# Reading the interface between a minibinder and a lipoyl-binding domain

The surface covered by this binder combines short strands, exposed backbone and loops rich in acidic side chains, including the end of the target chain. It belongs to a lipoyl-binding domain-containing protein from Eubacterium, and the sequence here may be just one domain of that protein.

Target sequence: MKVPILIDHRAAPVIKDENVCECKKEPVLMTYKKAVIYWQKEMGASVSRGELVAEGEIEKQSIAVTAPSDGILSEICVMDGQKAGVDMPLGYIESED

Starting minibinder, 76 residues: SNEQIRRVFEHADRSFDQAEAALRQGGVSPRRFRFLQYIYKLLQRRQRDAPLSPAQRARVARLIERAAALIRRAQQ

Predicted complex (target, then binder):
Amino acid sequence: MKVPILIDHRAAPVIKDENVCECKKEPVLMTYKKAVIYWQKEMGASVSRGELVAEGEIEKQSIAVTAPSDGILSEICVMDGQKAGVDMPLGYIESED
Amino acid sequence: SNEQIRRVFEHADRSFDQAEAALRQGGVSPRRFRFLQYIYKLLQRRQRDAPLSPAQRARVARLIERAAALIRRAQQ
């Protein structure tokens, strides 16, 4: 079964500096916004549900894009460096479920 | 990368173990059967195209044989 990889409307930020204030740890509202996509997995990679598969850059923040299920990353729809919002799949996972 | 290849092989082993268990219980679901066919084709592509070590080549060959056997059993 093909499961779409989507940007969450309330996307979790990627925090790389543990000293950031609590306000920068809140979800990023992605409604009507687009992020530049950078994949962290290659096509054909095995992924687990909740695993980071891509990062999105928006303004001065990074958002996490995570696998919606266990499976294999079987299709990439949005290439590295291209923009995407919540309205389109970034790729697909081939899942047994 | 070698990590990604290893994870695919481990995923295949888990999937094949589950397919074997399902066959003992009366058969595999259509979703599981489609995934068996998918992973079989993926393993064949990796065998042809990926830069595999001799050990990885032996392992992928065994995984391909195992997948083919499970597919045959599921079609009976």

Binder helix 1 runs past target E42, S46 and E51 and reaches E96. Helix 2 lies over target I72, S74 and E94, with one end near the terminal E96 and D97 and the other near G44. Every structure and outcome described here is computed, and none is measured.

Each variant is compared with the parent, meaning the best design so far. All mutations are in the binder.

## Around the target's acidic tail

What does R32K do on helix 2?

Prediction: The modelled interaction stays about the same. Binder R32 forms a salt bridge with target E96, and lysine forms one too, so either positive side chain appears to suit this spot. The parent keeps R32.

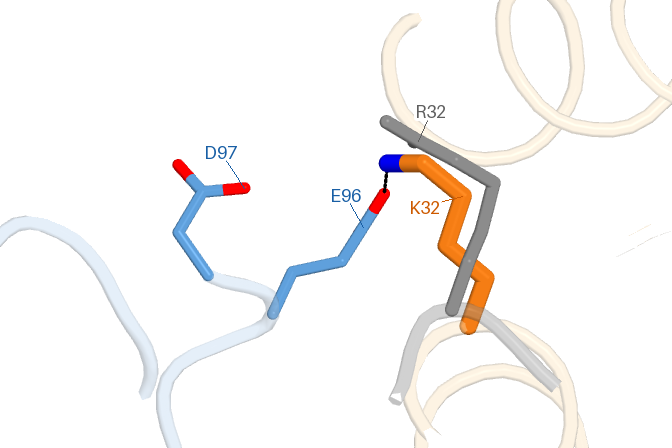
R32K beside target E96 and D97, with the old side chain in gray, the new one in orange and target residues in blue. In every panel, a dashed line is a polar contact in that particular model; the text follows the consensus of the predictions, so the two can differ.

How does Q18K, on helix 1, compare with the parent?

Prediction: This variant is a far better predicted binder and becomes the parent. Glutamine only grazes target E96, whereas lysine makes a salt bridge with it. A positive charge beside the acidic tail is a plausible benefit in this design, though one comparison cannot show that the bridge is responsible.

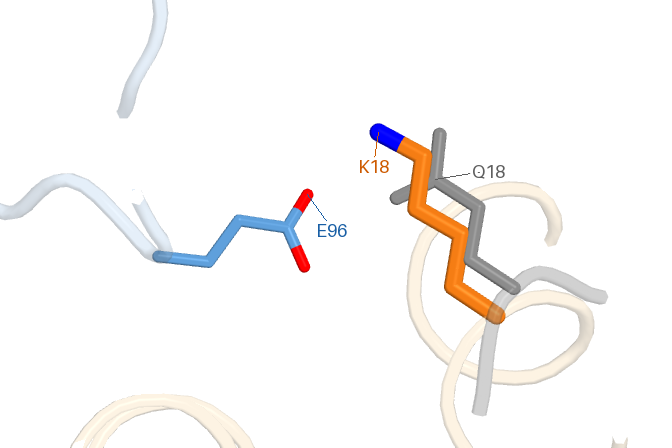
Q18K and target E96.

## Along helix 2

What follows from shortening a side chain with I39V?

Prediction: Predicted binding hardly changes. Binder I39 rests against target I72, while valine, one carbon smaller, has no lasting contact with the target. That contact seems to contribute little, and I39 stays.

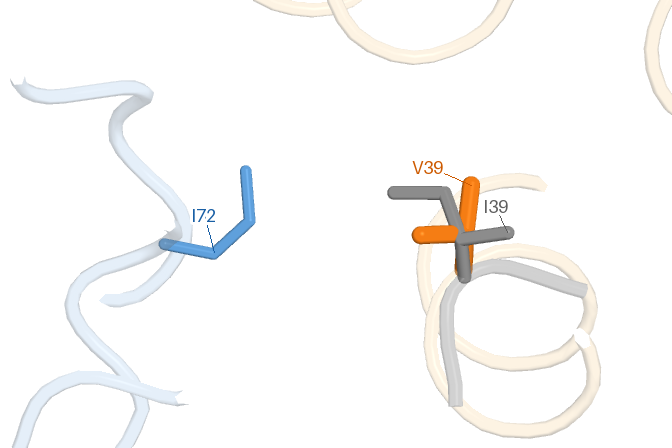
I39V beside target I72.

How does an aromatic ring fare in R46W?

Prediction: The modelled interaction gets weaker, so R46 is retained. Arginine donates a hydrogen bond to the backbone of target G44, which tryptophan merely brushes. The cost could come from losing the bond or from placing a bulky, rigid ring at this edge.

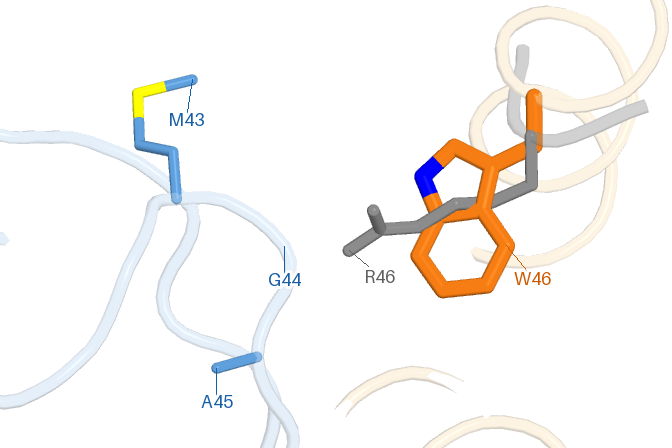
R46W near target M43, G44 and A45.

What happens when Y38F removes a hydroxyl group?

Prediction: Y38F is predicted to boost binding and is carried forward. Both rings lie against target I72, S74 and E94, and elsewhere binder R46 gains a hydrogen bond to the backbone of target M43. Phenylalanine may preserve the packing while avoiding the cost of partly burying a hydroxyl, although the contacts do not settle the reason.

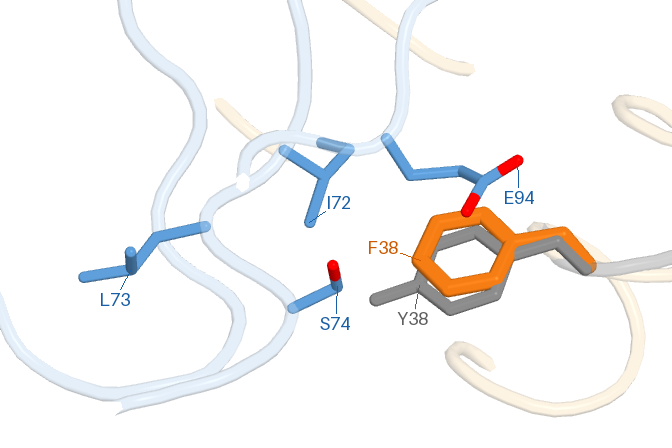
Y38F with target I72, L73, S74 and E94.

What is the effect of R31N, which trades a charge for a short amide?

Prediction: The variant is a better predicted binder and takes over as parent. Arginine leans on target E96 and D97 and hydrogen-bonds to the D97 backbone. Asparagine instead sits against target M1 and bonds to the backbones of M1, S95 and E96. A compact amide that both donates and accepts hydrogen bonds may fit better where the target's two ends meet.

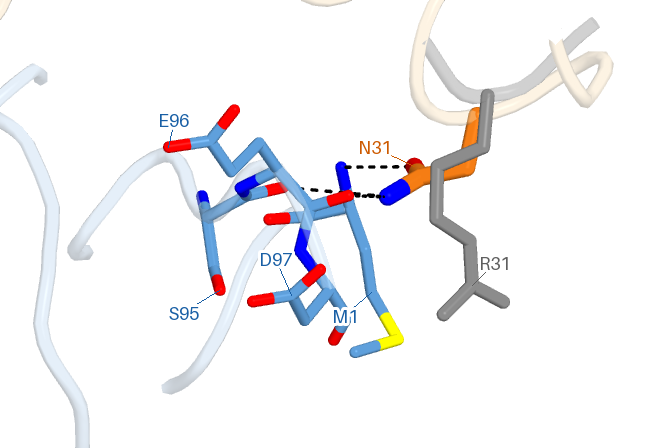
R31N among target M1, S95, E96 and D97.

Does moving a side-chain branch with I39L matter?

Prediction: The modelled interaction is essentially unchanged, and I39 remains. Leucine only skims target I72, where isoleucine makes fuller contact. As with valine, loosening this contact has no evident cost.

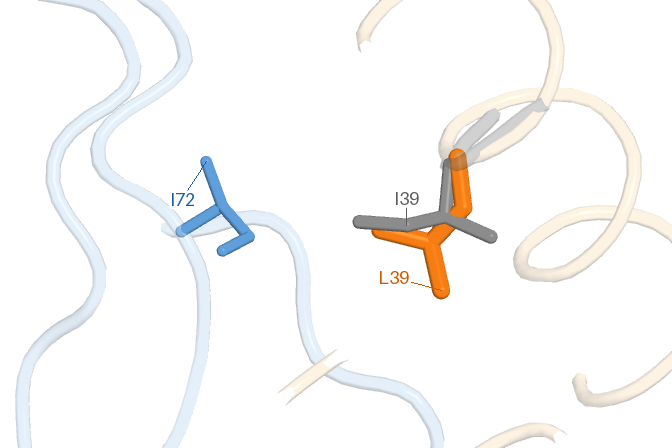
I39L next to target I72.

## The side chains facing target E96

What happens when K18G removes the side chain altogether?

Prediction: Predicted binding holds about level, and the parent keeps K18. The salt bridge to target E96 disappears, as do the hydrogen bonds from binder N31 to the backbones of target M1, S95 and E96. The contacts do not explain why this costs so little after the gains from Q18K and R31N. The parent has changed since lysine entered, so the value of a contact may depend on its surroundings.

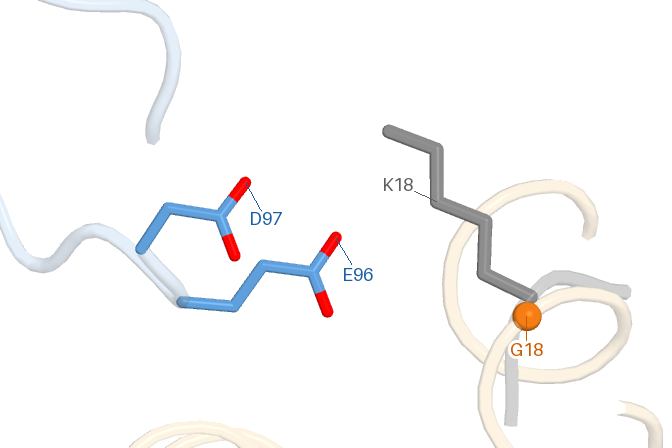
K18G near target E96 and D97.

How does the interface respond to the loss of charge in R32Q?

Prediction: The variant is about as good a predicted binder as the parent. In this parent, R32 forms salt bridges with target E96 and D97, while glutamine makes only glancing contact with E96. These bridges appear dispensable, perhaps because water competes for the charges. R32 stays.

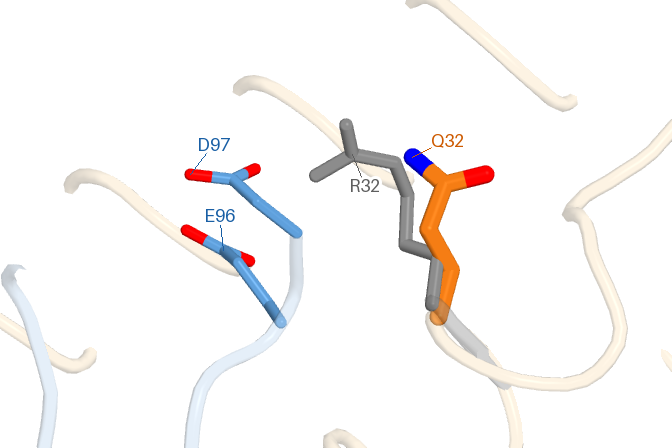
R32Q with target E96 and D97.

Does exchanging one positive group for another in K18R make a difference?

Prediction: There is no appreciable shift in modelled binding, so K18 is kept. Arginine preserves the salt bridge to target E96. With lysine, arginine and glycine all faring alike, position 18 looks permissive in this parent.

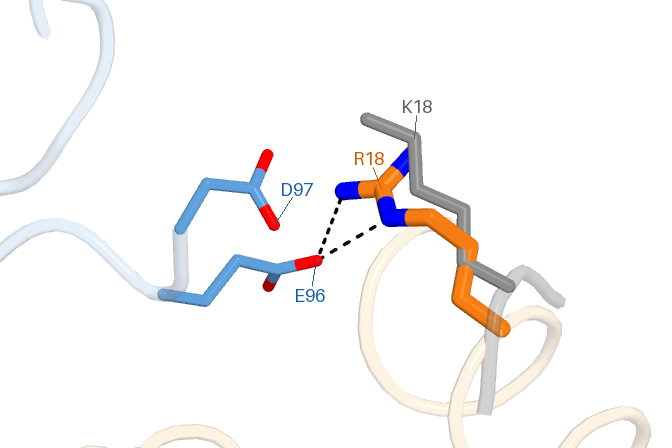
K18R beside target E96 and D97.

## Beside target G44

What does an extra carbon do in V8I, on helix 1?

Prediction: The modelled interaction is neither stronger nor weaker to any clear degree. Valine and isoleucine both sit at the fringe of target G44 and S46, so the added carbon finds no new partner. V8 remains.

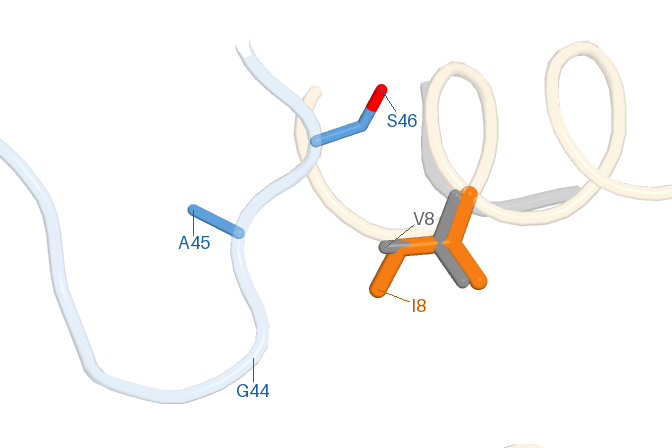
V8I near target G44, A45 and S46.

How does R46H compare with the parent?

Prediction: Predicted binding is much the same, and R46 stays. Histidine gives up the hydrogen bond to the target G44 backbone and makes no persistent contact in its place. The lost bond alone is therefore unlikely to explain R46W, which leaves tryptophan's bulk as the likelier cause.

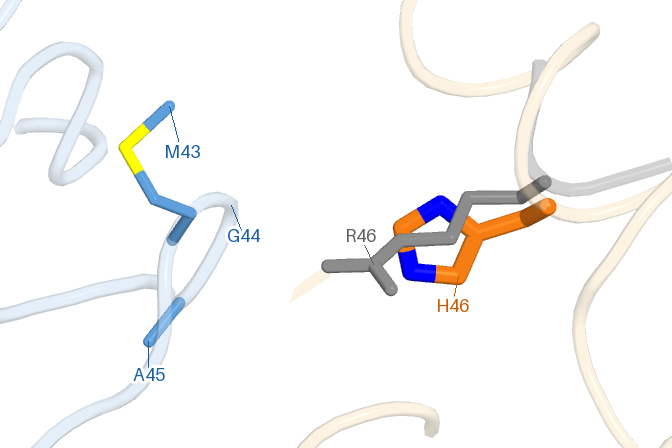
R46H with target M43, G44 and A45.

What comes of the longer reach of V8L?

Prediction: This mutation leaves modelled binding about where it is. Leucine keeps the faint contacts with target G44 and S46 and adds another with I72, while binder L42 settles against target G44. These additions seem too marginal to matter, and the parent retains V8.

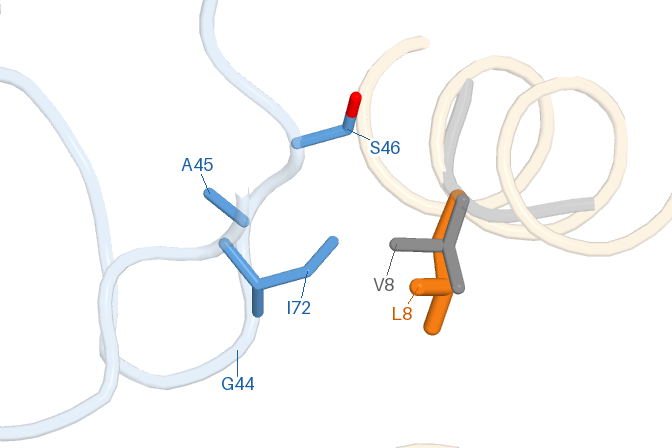
V8L among target G44, A45, S46 and I72.

## Across the strands and their neighboring loops

What happens when H11I puts an aliphatic side chain on helix 1?

Prediction: The modelled interaction gets much weaker, so H11 is kept. Histidine hydrogen-bonds to target S46 and nestles against S46, G71 and I72, whereas isoleucine retains only the I72 contact. Binder N31 also loses its hold on target M1 and its bond to the S95 backbone. New hydrogen bonds from binder Q4 to the target S46 backbone and from binder R7 to target S48 evidently do not compensate.

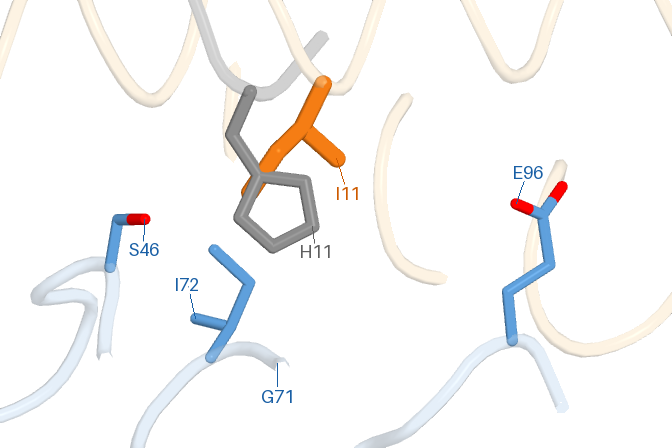
H11I with target S46, G71, I72 and E96.

Does the shorter amide of Q4N change anything?

Prediction: The variant is a comparable predicted binder, and Q4 stays. Glutamine lightly contacts target E42 and A45, while asparagine makes a hydrogen bond to E42. At the rim of an interface, such a bond may simply replace one with water.

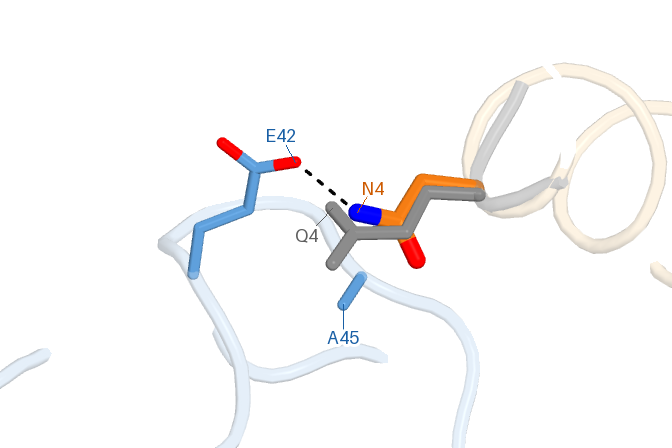
Q4N beside target E42 and A45.

How does a small polar side chain fare in H11N?

Prediction: H11N is predicted to diminish binding sharply and is not carried forward. Asparagine keeps the hydrogen bond to target S46 but lacks the ring's close fit against S46, G71 and I72. Together with H11I, this suggests that the site needs both polar bonding and broad packing, which histidine supplies at once.

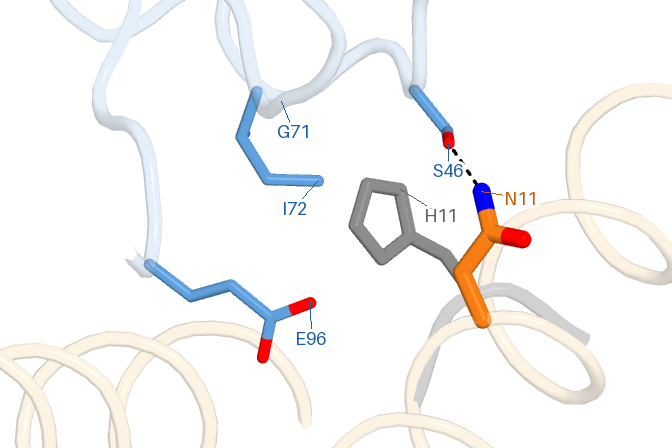
H11N near target S46, G71, I72 and E96.

What is the result of R7Y, also on helix 1?

Prediction: This variant is a far poorer predicted binder, so R7 remains. Despite lying near the like charge of target K41, arginine forms a salt bridge with target E51, lies along S46 and hydrogen-bonds to its backbone. With tyrosine, the binder cannot be placed reliably, so there are no new contacts to interpret. Arginine's charge and reach probably help anchor the helix.

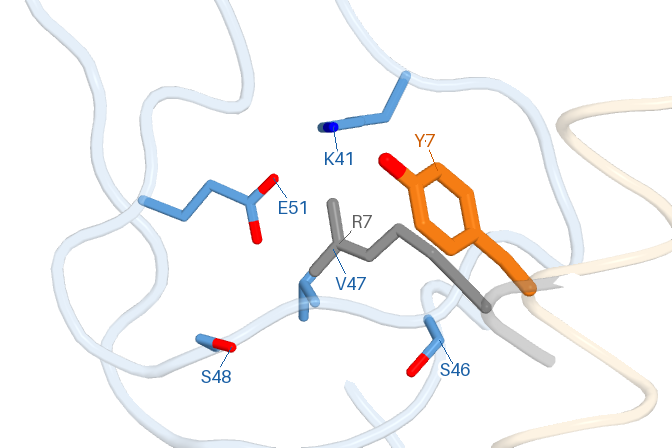
R7Y among target K41, S46, V47, S48 and E51.

What does a positive charge do on helix 2 in F38K?

Prediction: The modelled interaction becomes far weaker, and F38 is retained. Phenylalanine covers target I72, S74 and E94, but lysine rests only against E94, without a salt bridge. Binder N31 loses its bonds to the target S95 and E96 backbones, while binder L42 gains contact with target G44. Even beside an acidic residue, this site seems to prefer a broad nonpolar ring.

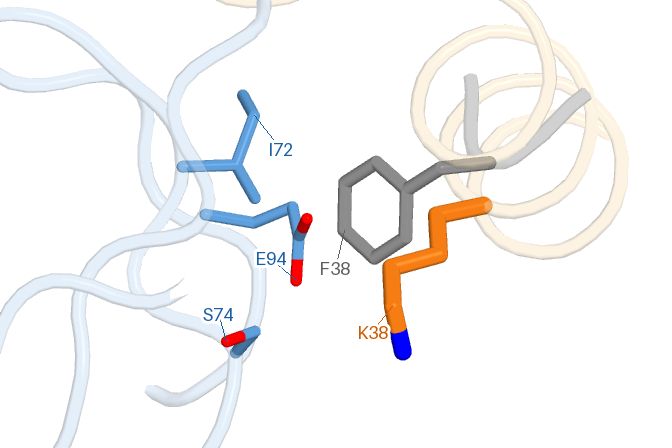
F38K with target I72, S74 and E94.

## What this surface asks of a binder

The best design of the series carries Q18K, R31N and Y38F. It is a far better predicted binder than the starting design, and its interface is modelled with confidence.

Final sequence: SNEQIRRVFEHADRSFDKAEAALRQGGVSPNRFRFLQFIYKLLQRRQRDAPLSPAQRARVARLIERAAALIRRAQQ

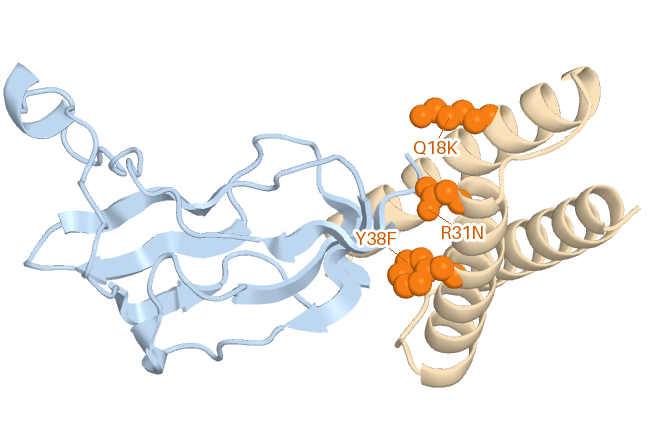
The whole final complex, with the target in pale blue, the binder in pale orange and side chains that differ from the start as orange spheres.

The predictions favor an interface carried by binder positions 7, 11 and 38. Arginine at 7 reaches target E51 and the S46 backbone. Histidine at 11 bonds to target S46 while fitting against G71 and I72. An aromatic ring at 38, with phenylalanine preferred to tyrosine, covers target I72, S74 and E94. Binder F35 also spans target I72 and the tail, but no variant tests it.

Near the acidic tail, the predictions favor asparagine over arginine at binder position 31 and lysine over glutamine at 18, although arginine and glycine do about as well at 18 in the final background. Positions 4, 8, 32 and 39 tolerate the modest changes tried, and an added contact there need not improve predicted binding.

The changes to avoid, by these predictions, are tyrosine at 7, a side chain at 11 that offers only packing or only a hydrogen bond, lysine in place of the ring at 38, and bulky tryptophan at 46.